Q: The target is the RRM domain of human RNA exonuclease 5: STVYAGPFSKNCNLRALKRLFKSFGPVQSMTFVLETRQPHLCIQYEVLEAAQLAIESLDGILVDGICIKVQRPVT

The starting nanobody, numbered sequentially along its chain, is: EVQLLESGGGLVQPGGSLRLSCAASGFTFSNFVISWVRQAPGKGPEWVSGIGKGGGRAYYADSVKGRFTISRDNSKNTLYLQMNSLRAEDTAVYYCARPRFDIRGTDALYRGQGTLVTVSS

The predicted pose of the binder on its target:
Amino acid sequence: STVYAGPFSKNCNLRALKRLFKSFGPVQSMTFVLETRQPHLCIQYEVLEAAQLAIESLDGILVDGICIKVQRPVT
Amino acid sequence: EVQLLESGGGLVQPGGSLRLSCAASGFTFSNFVISWVRQAPGKGPEWVSGIGKGGGRAYYADSVKGRFTISRDNSKNTLYLQMNSLRAEDTAVYYCARPRFDIRGTDALYRGQGTLVTVSS
């Protein structure tokens, strides 16, 4: 199950972000996406329930002063 | 100051049960998704279970499904892990963990000191 998260600052602590998202369940892959000079993170969780916990916990929080969006992909 | 204090670990025979507790202070407990993570000797950390803010959404690693139950009591600021049908491979230090959002150069999780669970004959 895929989750998109961001935007993050370009100086974000990638190692800390990876640990944060892994705390919600097993992760298949995690890819950093640099589309608009503001990085986003694409996380593939092994199970849907981990993705749902991550969204519940992290959507709308402030990271480095930026309000981030954490959501399933928009189709 | 965010504090998490795990307790309830001990030595237990295979097939036995233990109940772990995590006492939380220094933050609004009900506003956070909370997880149990374990670390076996010589291994990296392993996610075990997580629970949503209201307690209704609970999830488990495949290795513990059907044997472990996570719960929380938001009125007591306490997280629980009921562990049944314990096996030798469940031997580990168990930590409760909360996301940390001020992540510049620090760990992304608050966690306590852990509580040791040893499953052995």
């Amino acid at each position: 199950s895929t989750v998109y998260a961001g935007p993050f600052s370009k100086n974000c602590n990638l190692r800390a972000l990876k640990r944060l998202f892994k705390s919600f369940g097993p992760v298949q892959s995690m890819t950093f996406v640099l589309e608009t000079r503001q990085p986003h993170l694409c996380i593939q969780y092994e199970v849907l329930e981990a993705a749902q916990l991550a969204i519940e916990s992290l959507d709308g929080i402030l990271v480095d002063g930026i309000c981030i969006k954490v959501q399933r992909p928009v189709t | 100051e965010v504090q998490l204090l795990e307790s309830g670990g001990g030595l237990v025979q295979p097939g036995g049960s233990l109940r772990l507790s995590c006492a939380a202070s220094g933050f609004t407990f009900s506003n956070f998704v909370i997880s149990w993570v374990r670390q076996a000797p010589g291994k990296g950390p392993e996610w075990v279970s997580g629970i949503g803010k209201g307690g209704g959404r609970a999830y488990y690693a495949d290795s513990v499904k059907g044997r472990f139950t996570i719960s929380r009591d938001n009125s007591k600021n306490t997280l629980y892990l009921q562990m049944n049908s314990l096996r030798a491979e469940d031997t580990a230090v168990y930590y409760c963990a909360r996301p940390r959002f001020d992540i510049r150069g620090t760990d992304a999780l608050y966690r306590g000191q852990g509580t040791l669970v040893t499953v052995s004959s």

A: All structures and outcomes here are computed predictions, not binding measurements.

Q: What does R104Q do in the binder's CDR3?

A: Its predicted effect is neutral, so the start remains the running best. Arg104 forms a salt bridge with target Asp64, whereas glutamine finds no lasting partner. A new hydrogen bond from the binder's Gly105 backbone to target Asn13 may compensate.

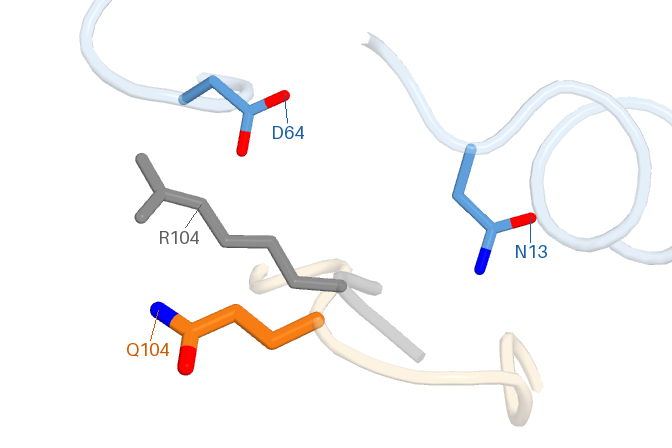
R104Q beside target Asn13 and Asp64, with the old side chain gray, the new one orange and target residues blue. These views use one predicted model apiece and draw its polar contacts as dashes; the text counts only contacts that most of the models share.

Q: How about G50R/G105Q?

A: It underperforms badly in silico and is dropped. Binder Gly50, in CDR2, only grazes target Leu53, as Gly105 does target Asn13. The variant cannot be placed reliably, so crowding by the larger side chains is only a guess.

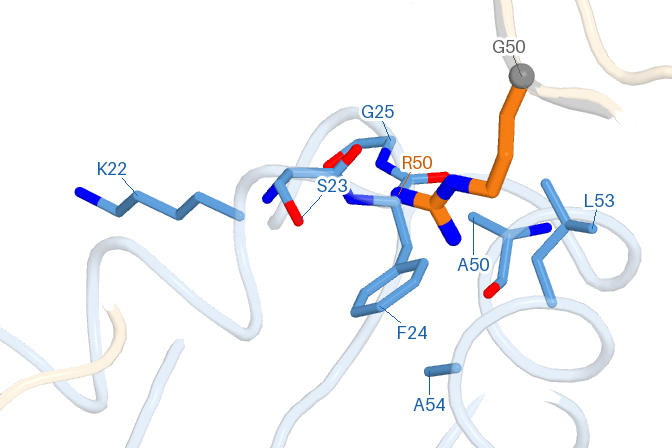
G50R overlaid on the earlier pose, near target Ser23, Phe24 and Leu53.

Q: And V33M/I51W/R57K/L109Q?

A: The predicted effect is strongly negative, and the start stays. Beforehand, Val33 in CDR1 rests against target Phe24, Leu53, Glu56 and Ser57, Arg57 in CDR2 hydrogen-bonds to target Gln52, and Leu109 in CDR3 meets target Ser23. Extra bulk at binder positions 33 and 51 might disrupt this fit, but no dependable pose emerges to show it.

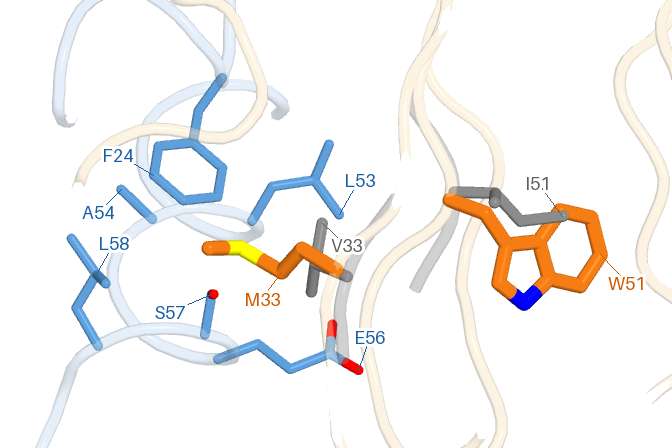
V33M and I51W overlaid on the earlier pose, near target Phe24, Leu53 and Glu56.

Q: What comes of I51F/Y59L/R104Y/L109N?

A: This round also underperforms heavily in silico and is set aside, its pose uncertain. It removes both the Arg104 salt bridge and the CDR2 Tyr59 ring that lies against target Glu49 and Leu53, though no single edit can be blamed.

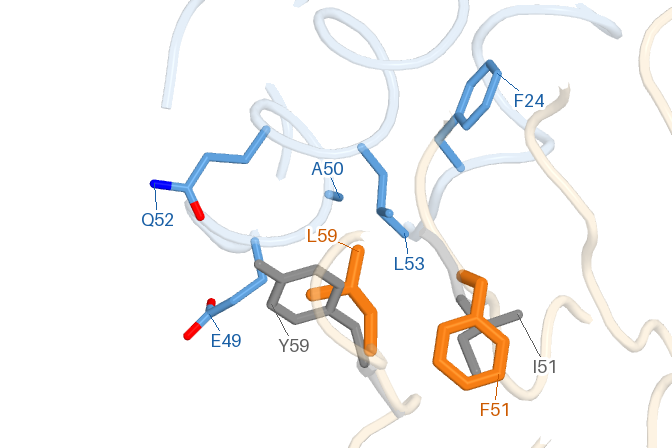
Y59L and I51F overlaid on the earlier pose, near target Phe24, Glu49 and Leu53.

Q: What about I51L/G52T/R57L/A108V?

A: It outperforms the start in silico and becomes the running best. In CDR3, Val108 touches target Ala16, Arg19 and Leu20 as alanine did, perhaps filling that helical patch better. Leu57 trades arginine's contacts with target Gln52 and Leu53 for packing against Glu49, while binder Leu51 and Thr52 make little or no contact.

Elsewhere, binder Phe101 gains a backbone-to-backbone hydrogen bond with target Leu62, Tyr59 reaches target Ala50 and Pro99 reaches target Leu58, although Lys53 loses its hydrogen bonds to target Glu56. The credit belongs to the edits as a group.

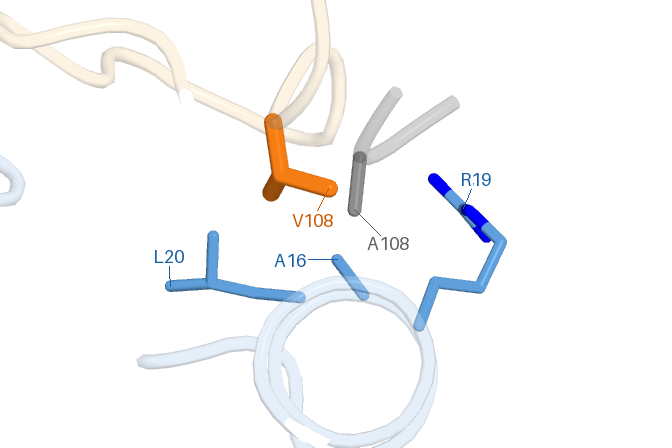
A108V beside target Ala16, Arg19 and Leu20.

Q: How does D102E/G105E fare?

A: It comes out level in silico and is not kept. Binder Glu102 leans on target Leu62 just as aspartate did. Glu105 loses glycine's backbone hydrogen bond to target Asp64 and only skims the surface, so the longer side chains seem to add little.

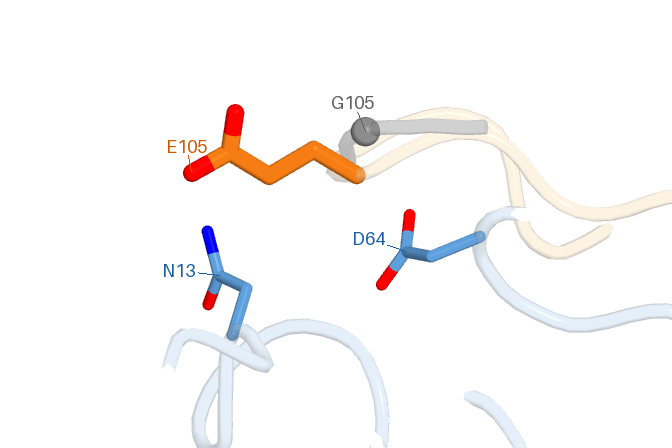
G105E beside target Asn13 and Asp64.

Q: And F101T?

A: The predicted effect is positive, making this the running best. In CDR3, Thr101 keeps the backbone bond with target Leu62 and packs against target Ile61. Both lie in a strand, and beta-branched threonine favors an extended backbone, which may suit pairing alongside it.

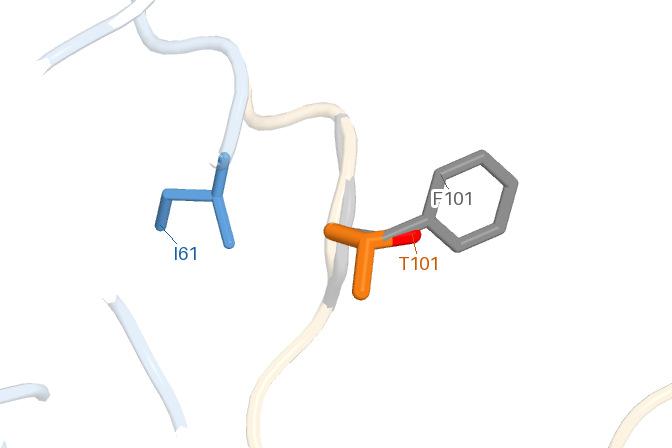
F101T beside target Ile61.

Q: What happens with Y59V/L109E?

A: It underperforms sharply in silico and is discarded. In the running best, Tyr59 hydrogen-bonds to the target's Phe24 backbone and nestles among Phe24, Val47, Glu49, Ala50 and Leu53. Valine lacks that reach and the hydroxyl, while Glu109 puts a charge where leucine met target Ser23. Either could matter, but the variant has no trustworthy pose.

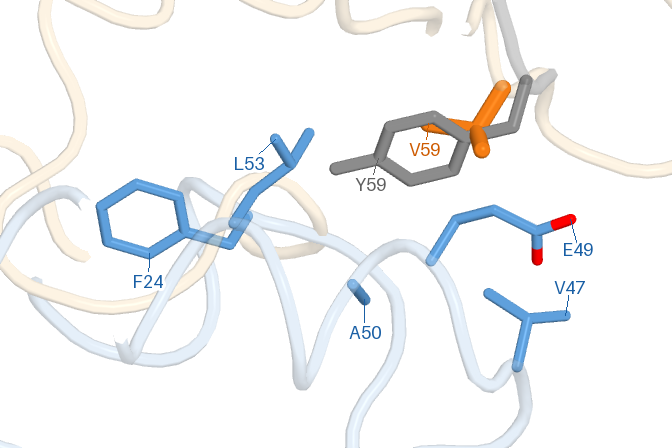
Y59V overlaid on the earlier pose, near target Phe24, Val47, Glu49, Ala50 and Leu53.

Q: What does I103F do?

A: The prediction hardly moves, so isoleucine stays. Either residue at this CDR3 position contacts target Leu20 and Val63 and pairs its backbone with target Leu62 and Asp64. The site apparently accepts a larger hydrophobic group without rewarding it.

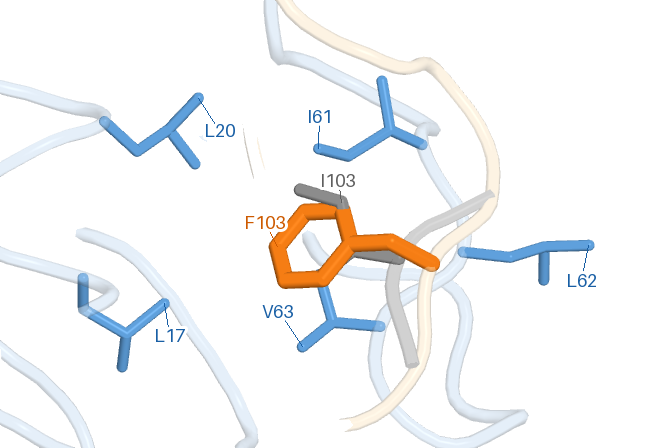
I103F beside target Leu20, Leu62 and Val63.

Q: How about V33T/Y59V/I103V/V108Y?

A: A large negative effect is predicted, and nothing carries forward. Val59 still touches target Glu49 and Leu53 but loses tyrosine's other contacts, including the hydrogen bond. Val103 gives up target Leu20 and Val63 and the backbone bond to Leu62. Tyr108 now reaches target Val63 and hydrogen-bonds to Asn13 and Asp64, and Thr33 bonds to target Glu56. These new polar contacts seemingly cannot repay the lost packing.

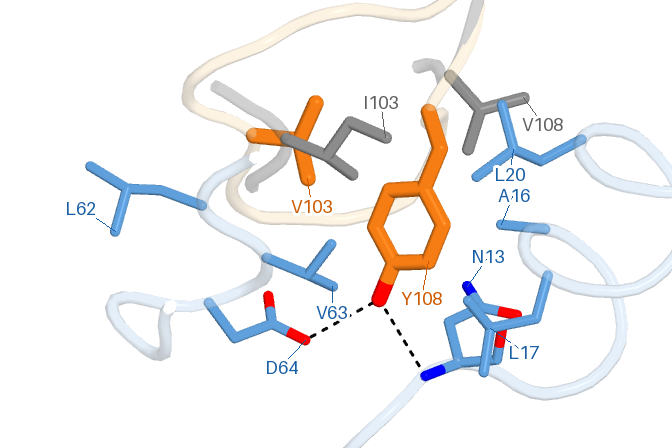
V108Y and I103V beside target Asn13, Leu20, Val63 and Asp64.

Q: And T101A/V108I?

A: This pair underperforms by a wide margin in silico and is dropped. Ala101 retains the backbone bond but loses target Ile61, while Ile108 touches the same residues as valine. Farther away, binder Tyr59 lets go of target Phe24, and Thr106 of target Ala16. Lost packing or added bulk may shift the whole binder.

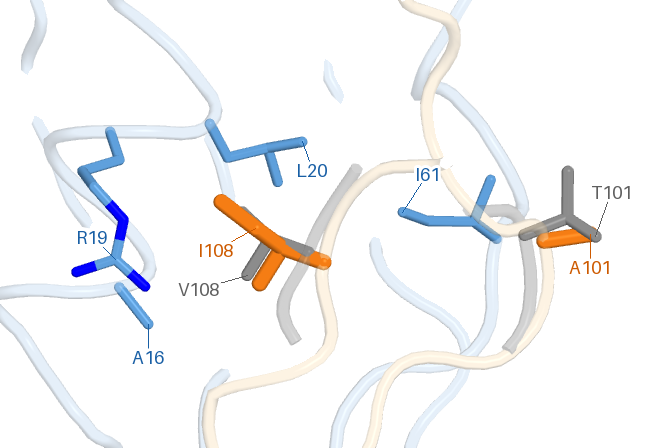
V108I and T101A beside target Ala16, Arg19, Leu20 and Ile61.

Q: What comes of R100K/T101H/D102T/V108P?

A: The predicted effect is strongly negative, so the running best stands. These CDR3 edits alter both the stretch along target Ile61 and Leu62 and the valine facing the target helix. Proline could distort the loop, but with no reliable placement the cause stays open.

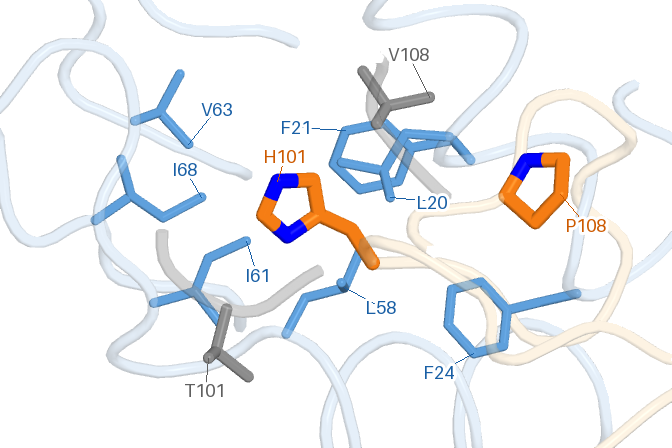
T101H and V108P overlaid on the earlier pose, near target Leu20, Ile61 and Val63.

Q: How does G105R/T106W fare?

A: It underperforms in silico and is not kept. Trp106 preserves the backbone hydrogen bond to target Arg19 but loses threonine's packing against target Asn13 and Ala16. Arg105 makes a backbone bond to target Asp64, apparently too little to compensate. This part of CDR3 may fit bulky pairs poorly.

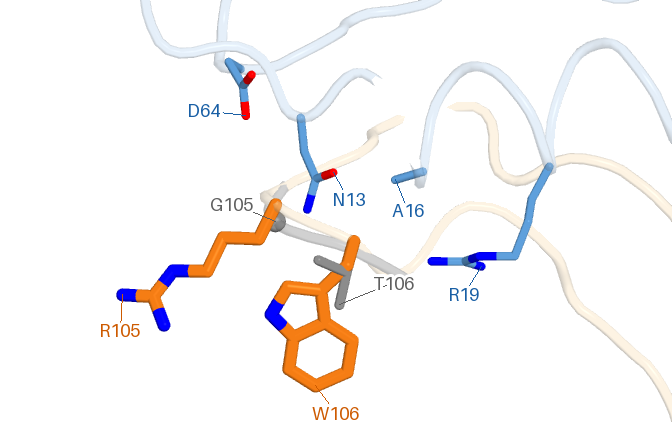
T106W and G105R beside target Asn13, Ala16, Arg19 and Asp64.

Q: What about L51I/T52G?

A: It outperforms the running best in silico and replaces it, restoring the starting residues at both CDR2 positions. Ile51 grazes target Leu53 as leucine did, and Gly52 touches it less than threonine did. The contacts do not explain the gain, though the loop's own shape might.

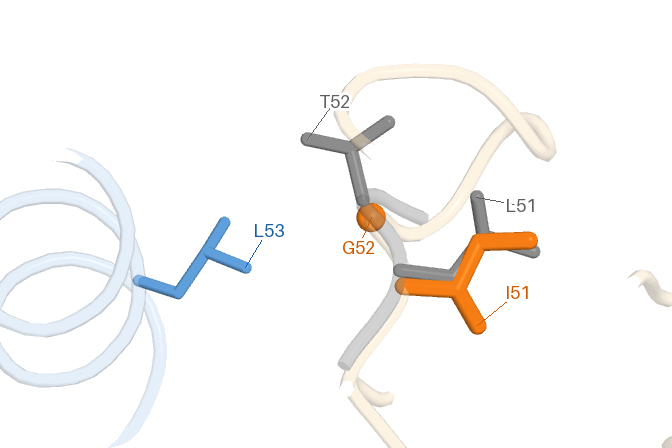
T52G and L51I beside target Leu53.

Q: And R104H?

A: The predicted effect is negligible, and arginine stays. By now Arg104 only brushes target Asp64 and Gly65, while histidine settles against Asp64. Together with the glutamine result, this suggests a tolerant position.

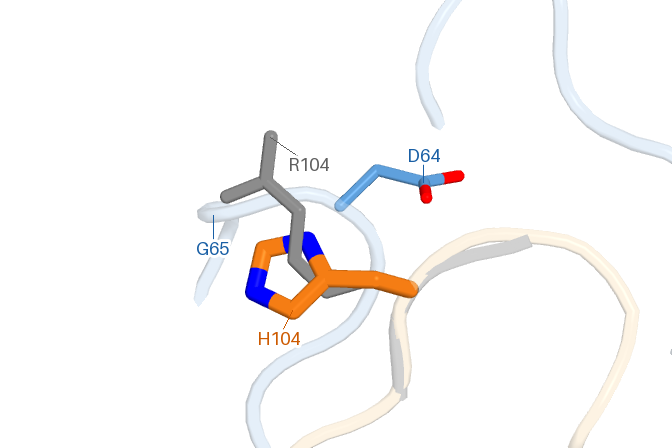
R104H beside target Asp64 and Gly65.

Q: What happens with L57R/I103E?

A: It underperforms severely in silico, yields no dependable pose and is dropped. Leu57 only skims target Glu49, Gln52 and Leu53, and the start accommodates arginine there. The likelier cause, though not isolated, is Glu103 bringing a charge to the target's hydrophobic Leu20 and Val63, near acidic Asp64.

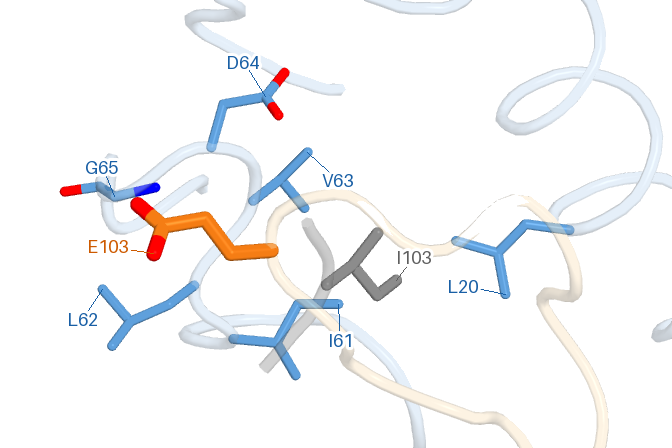
I103E overlaid on the earlier pose, near target Leu20, Val63 and Asp64.

Q: Which design is best overall?

A: The one carrying R57L/F101T/A108V, which far outperforms the start in silico and has a confidently predicted interface: EVQLLESGGGLVQPGGSLRLSCAASGFTFSNFVISWVRQAPGKGPEWVSGIGKGGGLAYYADSVKGRFTISRDNSKNTLYLQMNSLRAEDTAVYYCARPRTDIRGTDVLYRGQGTLVTVSS

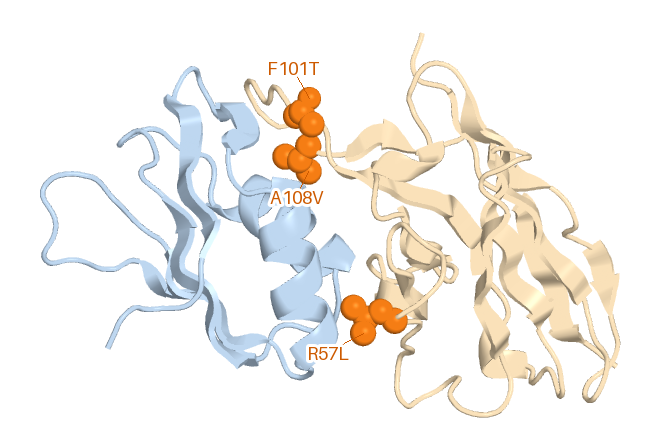
The whole final complex, with the target pale blue, the binder pale orange and side chains that differ from the start as orange spheres.

Q: What does this target want from a binder?

A: The predictions favor hydrophobic cover around target Phe24 and Leu53, supplied by binder Val33, Trp47, Tyr59 and Pro99. Tyr59 and Ser35 add hydrogen bonds to the target backbone.

They also favor a CDR3 backbone paired with target Leu62 and Asp64, with threonine at binder position 101, the only edit to improve the prediction alone, and a sizeable hydrophobic residue, isoleucine or phenylalanine, at 103. Compact Thr106 and Val108 suit the target helix around Ala16 and Arg19, while binder position 104 tolerates variety.

The warnings come from combined edits and are less certain: avoid shrinking binder Tyr59, putting charge at 103 or 109, or adding bulk at 50, 106 or, beyond valine, 108.